A tyrosine on a helix of an Enterococcus sigma-70 family RNA polymerase sigma factor offers a binder both an aromatic face and a hydrogen-bonding hydroxyl. That protein is the target here, and the binder is a 75-residue miniprotein. Every structure and outcome below is a model's prediction, with nothing measured in a lab.

Target sequence: MKFLNNSIRIVDPLLFNALSQLKENKRQIILLFYFCGFNDREIAELNHMSISGVWYQRQVAIKEMRRYLEGKHYE

Starting binder: MPVIEREIDGKTKSFYYPEIIDQGNYYRVIVKYKEDGKTYTETYIYNKNTKKFEDEDDLDEFDKKGLLLFIDLQQ

Structure prediction before any mutation:
């Protein structure tokens, strides 16, 4: 389902690729939290996870993105 | 080049990679936006201890969450 008046595009290829290398569950959590306005509680309800589990997966995803971006920036 | 682009009611708003300056207990976050064909710059203060922007009323929730991604990528 799309929001007619609100769409978000990641137009930078480095950020796009950092998101794309995440596994699907981690990528979904990042997109929901940072770009779709969901908090960890709402994501937990949607995915049938604990709130702490969502928070943990989000932190892991952030670390994976950071490592990717730092590596690509210097290469 | 912008990093994130949003379409709101047929109009495009985007922002560039923020410049994040570590000022001890705070980040100074300098964001260039492009809206209606014009670019403009805003400066926000992020409190590292409370984990909140100090002028949250001036930040759209989607812009705030998008900026938070870049804050979290800093560590």
């Amino acid at each position: 389902m799309k929001f007619l008046n609100n769409s978000i595009r990641i137009v930078d290829p480095l950020l796009f690729n950092a998101l794309s290398q995440l596994k699907e569950n981690k990528r979904q959590i990042i997109l929901l939290f940072y770009f779709c306005g969901f908090n960890d509680r709402e994501i937990a309800e949607l995915n049938h996870m604990s709130i702490s589990g969502v928070w943990y997966q989000r932190q892991v995803a952030i670390k994976e993105m950071r490592r990717y971006l730092e590596g690509k920036h210097y290469e | 080049m912008p990093v994130i682009e949003r379409e709101i009611d047929g109009k495009t708003k985007s922002f560039y990679y923020p410049e994040i300056i570590d000022q001890g207990n705070y980040y100074r976050v300098i964001v260039k936006y492009k809206e209606d064909g014009k670019t403009y710059t805003e400066t926000y203060i992020y409190n590292k201890n409370t984990k909140k922007f100090e002028d949250e009323d001036d930040l759209d929730e989607f812009d705030k969450k998008g900026l938070l991604l870049f804050i979290d990528l800093q560590q």

The binder's first strand pairs with the target's backbone from Ser7 to Asp12. Its helix lies across that tyrosine, Tyr34, and reaches target Ile62, Met65 and Arg66. Each variant is made from the template, the best design so far.

The first variant, V3R, F62I and L73Q, ranks far lower than the start. Binder Leu73 rests against target Ile62, Met65, Arg66 and Leu69, whereas glutamine keeps only Arg66, probably suiting this greasy patch poorly. Arg3 also loses target Leu15 and Ile62 of the binder loses target Cys36, so the blame may be shared.

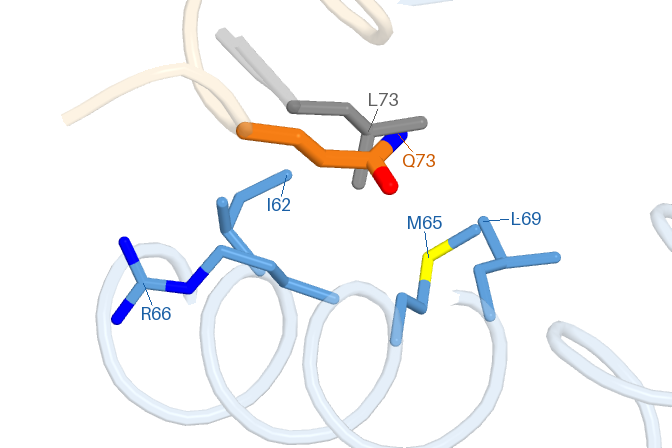
L73Q, with the old side chain gray, the new one orange, and target Ile62, Met65, Arg66 and Leu69 blue. Here and below, any dashes link polar atoms that lie close in one sampled model; the discussion ignores those that don't recur across predictions.

Together, I4W and I8Q are predicted to boost binding. On the binder's strand, tryptophan keeps target Phe35 and adds Ile10, while glutamine settles against target Asn6, which isoleucine only grazed. Either the larger hydrophobic surface or the better polar match could be responsible. This variant becomes the template.

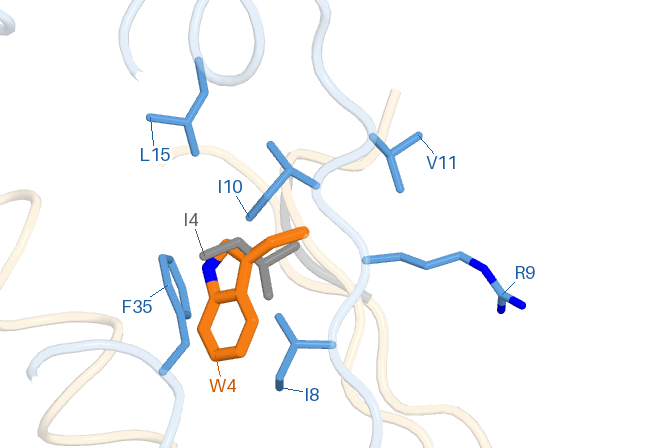
I4W beside target Ile10, Leu15 and Phe35.

With Q8I, K32R and T39S, the ranking is about unchanged. Position 8 gives up target Asn6, and the other two mutations lie on strands with no lasting target contact. The glutamine's contact therefore looks dispensable.

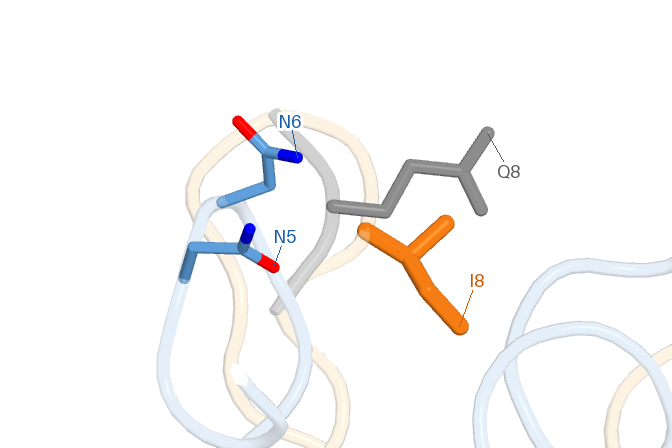
Q8I near target Asn5 and Asn6.

Q8I, D9N and L69F come out roughly level with the template. In the binder's helix, Phe69 keeps target Tyr34 and Phe35 and adds Leu15, Ile30, Ile62 and Met65. Meanwhile, binder position 8 loses target Asn6 and Val3 loses target Leu15. Wider contact brings no net gain here.

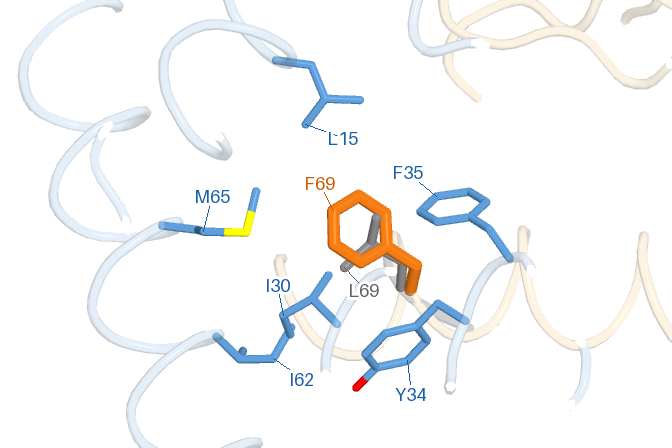
L69F among target Leu15, Ile30, Tyr34, Phe35, Ile62 and Met65.

Combining V3L, L69F and D72S is predicted to diminish binding greatly. Binder Asp72 hydrogen-bonds to target Tyr34 and leans on it, and the shorter serine does neither. Since Leu3 keeps valine's contacts and Phe69 was just tolerated, D72S is the likeliest cause, although binder Tyr17 also loses target Asp12.

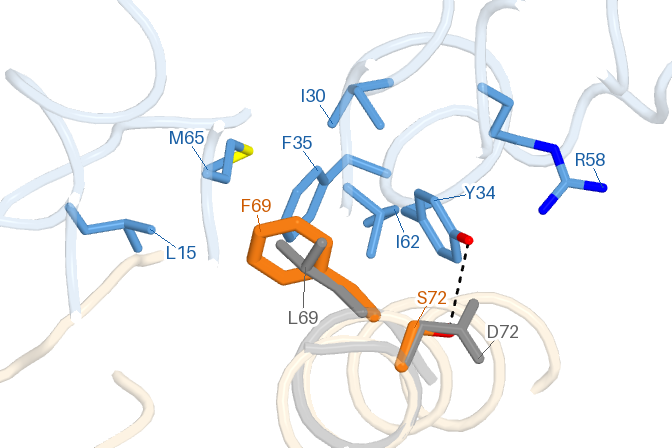
L69F and D72S with target Tyr34, Phe35, Arg58 and Ile62.

A variant carrying E7K, Q8F and K65F ranks lower. Binder Lys65 donates hydrogen bonds to the backbone of target Phe33 and Phe38, which a phenyl ring cannot do. Lys7 preserves strand pairing but drops glutamate's additional bond to target Ser7. These losses plausibly outweigh Phe8's added contact with target Asn5.

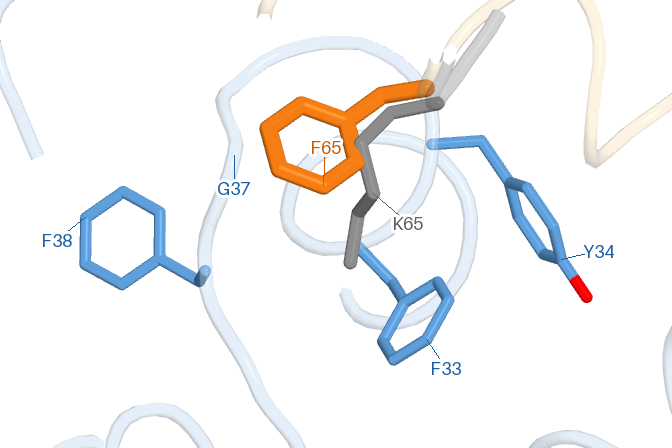
K65F beside target Phe33, Tyr34, Gly37 and Phe38.

R6L, F62Y and D72V come out far behind in the prediction. Binder positions 6 and 62 keep their partners. Val72 still touches target Tyr34 and Ile62 but cannot bond to the tyrosine's hydroxyl, suggesting that packing alone is insufficient there.

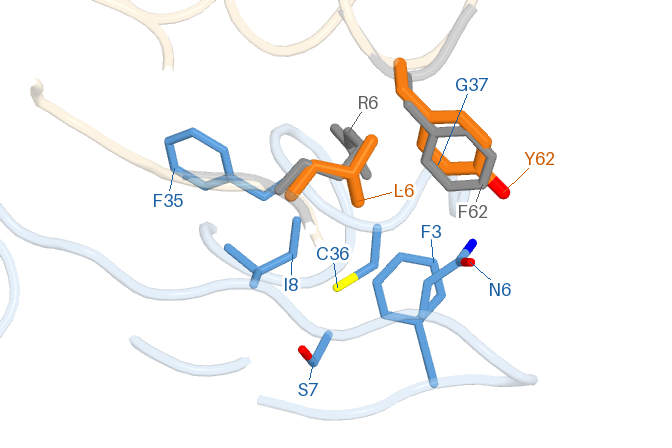
F62Y and R6L near target Phe3, Ile8, Cys36 and Gly37.

The mutations P2M, E5F and E7H are predicted to diminish binding. Strand pairing survives and position 2 stays peripheral, but His7 lacks the additional bond to target Ser7, and binder Val3 slips off target Leu15. Removing two negative charges near target Arg9 may also contribute.

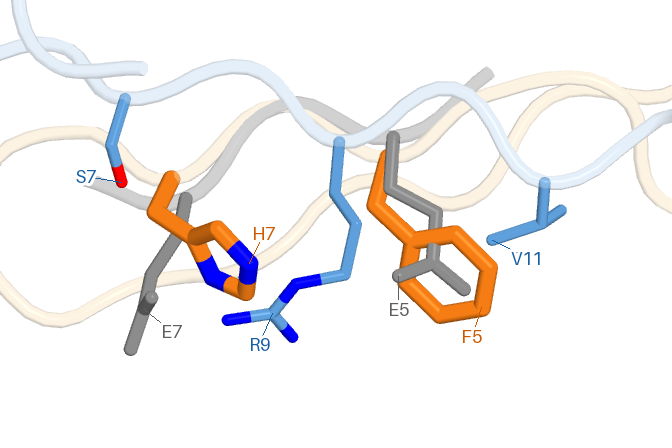
E5F and E7H alongside target Ser7, Arg9 and Val11.

P2A, D9E and F62Y leave the ranking about where it was. Binder loop positions 2 and 9 only skim the target before and after. Tyr62 loses target Phe3 but keeps Cys36 and Gly37, so an added hydroxyl seems tolerable.

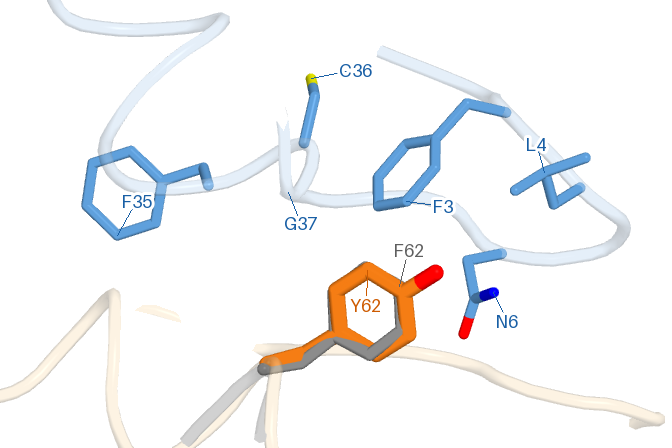
F62Y with target Phe3, Cys36 and Gly37.

With W4I, L68V and D72W, the design ranks far lower. Ile4 trades target Ile10 for Leu15, Val68 nearly leaves target Tyr34, and Trp72 loses the hydrogen bond to it. Binder Leu73 also comes away from target Ile62 and Arg66, perhaps displaced by its bulky new neighbor.

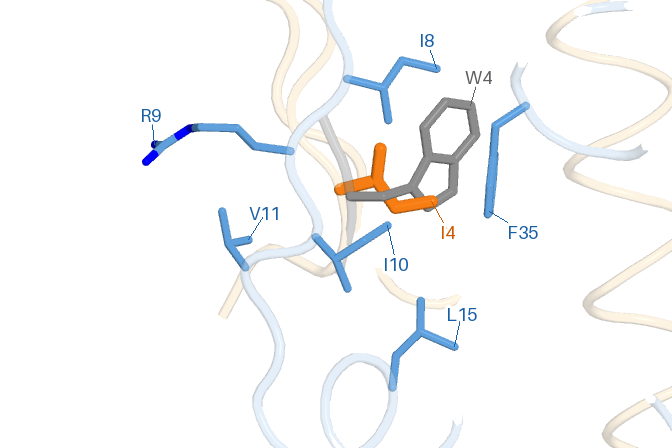
W4I beside target Ile10, Leu15 and Phe35.

Predicted binding holds about steady with V3A, E7D and L69M. Ala3 sheds side-chain packing but retains its backbone bonds. Asp7 keeps both bonds to target Ser7 and forms a salt bridge with Arg9, while Met69 adds target Leu15. Gains may offset losses, or each may matter little.

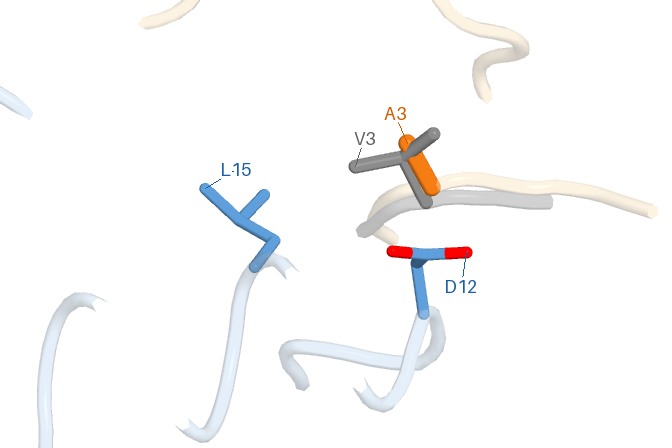
V3A next to target Asp12 and Leu15.

The set R6F, D72L and Q75I comes out far behind in the prediction. Phe6 gains target Phe3 and Asn6, and Ile75 reaches target Leu69. However, Leu72 cannot hydrogen-bond to target Tyr34, and binder positions 72 and 73 both release target Arg66. Leucine is close to aspartate in size, which points to the missing carboxylate.

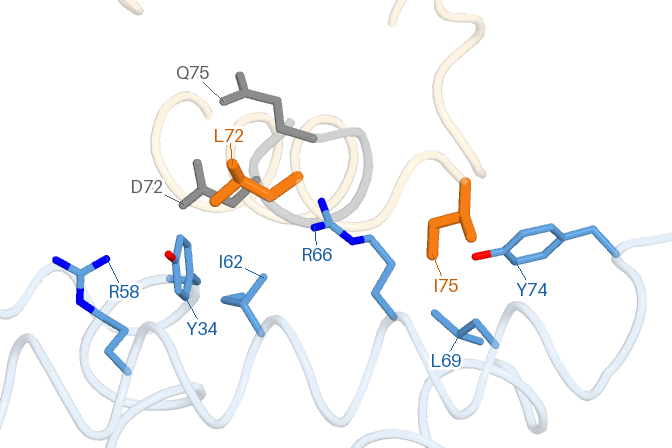
D72L and Q75I with target Tyr34, Ile62, Arg66 and Leu69.

V3I, L69F and L73Q rank lower than the template. Phe69 again spreads widely, but Ile3 loses target Leu15, and Gln73 exchanges target Ile62, Met65 and Leu69 for another hydrogen bond to Arg66. That polar gain appears to be poor compensation for leucine's hydrophobic fit.

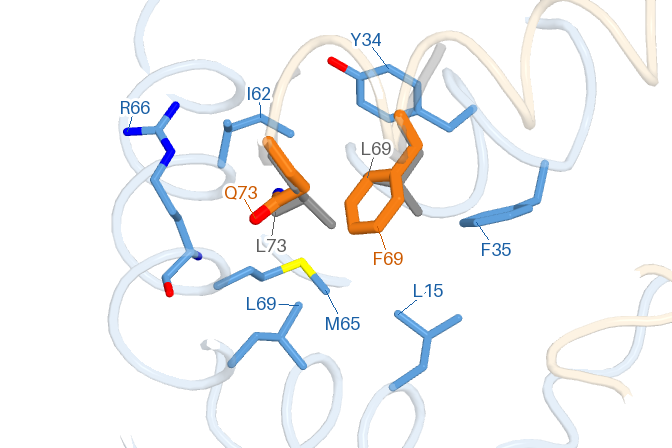
L69F and L73Q facing target Tyr34, Ile62, Met65, Arg66 and Leu69.

The combination of W4I, L67I and L69F comes out ahead in the prediction. Ile4 touches target Ile8 and Leu15 as well as Ile10 and Phe35, Phe69 makes its broad hydrophobic contacts, and Ile67 has no stable partner. A smaller residue at 4 may complement a larger one at 69, though no mutation is isolated. All three pass into the new template.

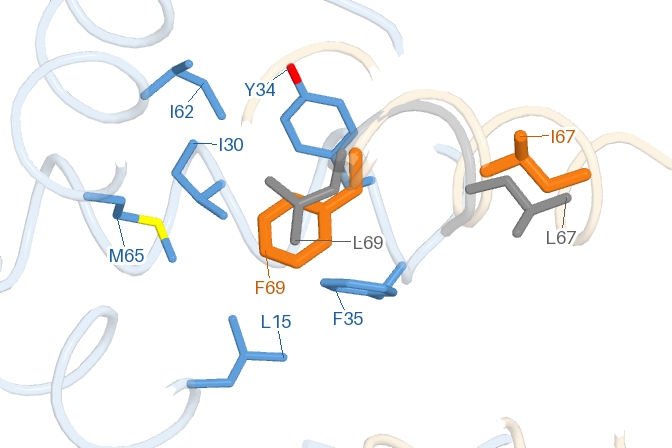
L69F and L67I with target Leu15, Ile30, Tyr34, Phe35, Ile62 and Met65.

F62Y, F69K and D72Y are predicted to diminish binding sharply. The binder cannot be placed reliably, so there are no new contacts to interpret. Putting a charge into a hydrophobic patch while removing the aspartate that partners target Tyr34 is a plausible cause.

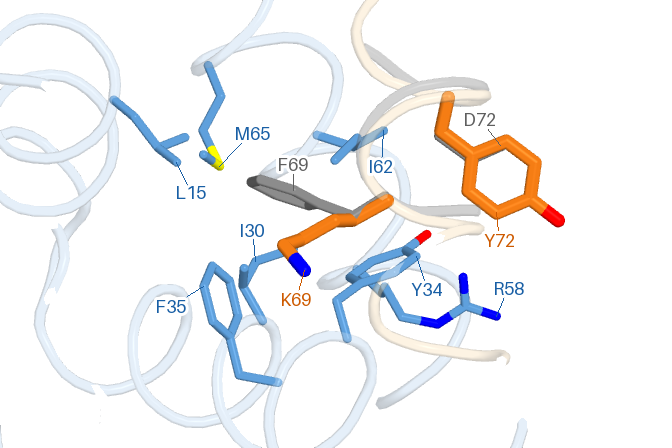
F69K and D72Y with target Tyr34, Phe35, Arg58 and Ile62.

A variant with V3N, K65R and F69Y ranks far lower. Asn3 loses its packing and backbone bond with target Asp12, while Arg65 preserves lysine's contacts. Tyr69 loses target Ile30 and brings a hydroxyl among nonpolar side chains. Frayed strand pairing and the cost of burying that hydroxyl could both contribute.

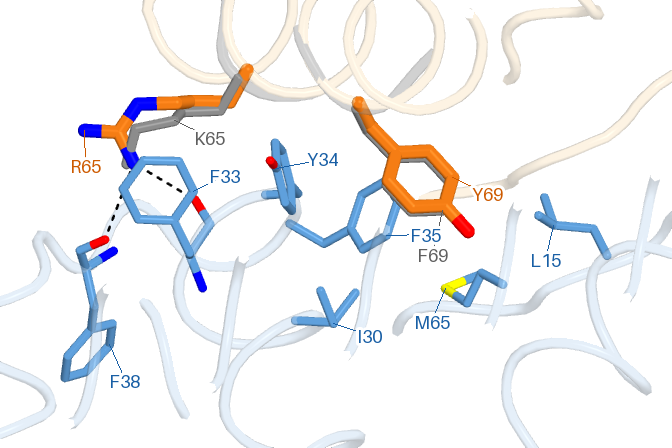
F69Y and K65R near target Ile30, Phe33, Tyr34 and Phe38.

With L59I, G66F and F69L, the design ranks higher and becomes the template. Ile59, in a loop, has no lasting target contact, Phe66 only brushes target Tyr34, and binder Leu69 retreats to target Tyr34 and Phe35. Elsewhere, binder Val3 regains target Leu15 and Arg6 bonds to target Asn6, but other contacts disappear. The contacts do not readily explain the gain; replacing glycine may steady the binder's helix.

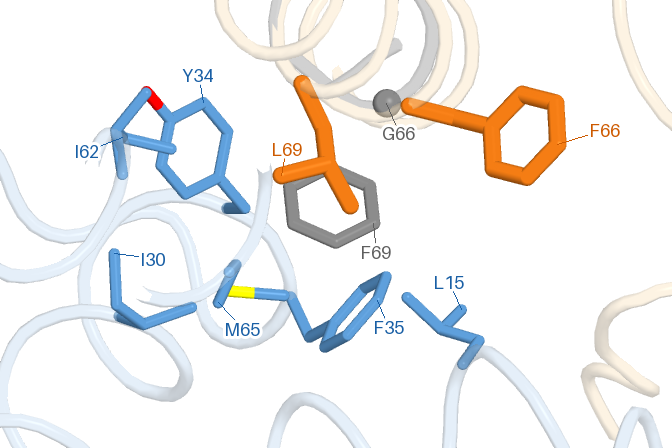
F69L and G66F with target Leu15, Tyr34, Phe35 and Met65.

This design is the best overall and ranks far higher than the start. It carries I8Q, L59I, G66F and L67I, with positions 4 and 69 back at their original residues.

Final binder: MPVIEREQDGKTKSFYYPEIIDQGNYYRVIVKYKEDGKTYTETYIYNKNTKKFEDEDDIDEFDKKFILLFIDLQQ

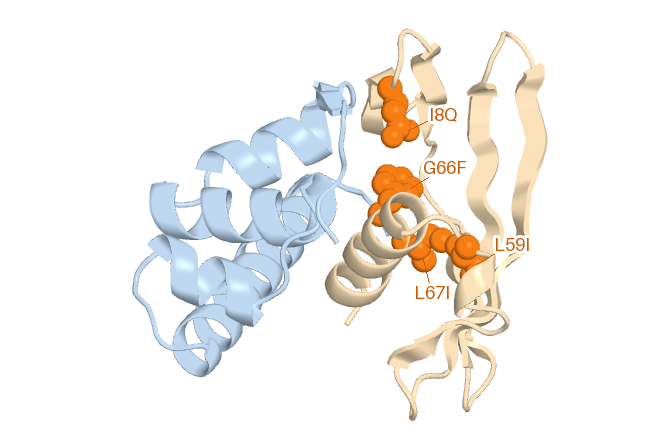
The final complex, with the target pale blue, the binder pale orange, and side chains that differ from the start as orange spheres.

Against this target, the predictions favor a helix that combines specific polar contacts with hydrophobic packing. The clearest preference is for binder Asp72, hydrogen-bonded to target Tyr34: every variant replacing it ranks far lower, although each also carries other mutations. Binder Leu73 suits the patch around target Ile62 and Met65, Leu68 covers target Tyr34, and Lys65 reaches the backbone of target Phe33 and Phe38. Binder position 69 accepts leucine, methionine or phenylalanine, and position 62 accepts phenylalanine or tyrosine.

Along the binder's strand, the predictions favor intact backbone pairing, a small nonpolar residue at 3, a hydrophobic one at 4 against target Phe35, and acidic ones at 5 and 7 near target Arg9. They argue against polar or charged side chains at binder positions 3, 69 and 73, and above all against trading the hydrogen bond to target Tyr34 for hydrophobic bulk.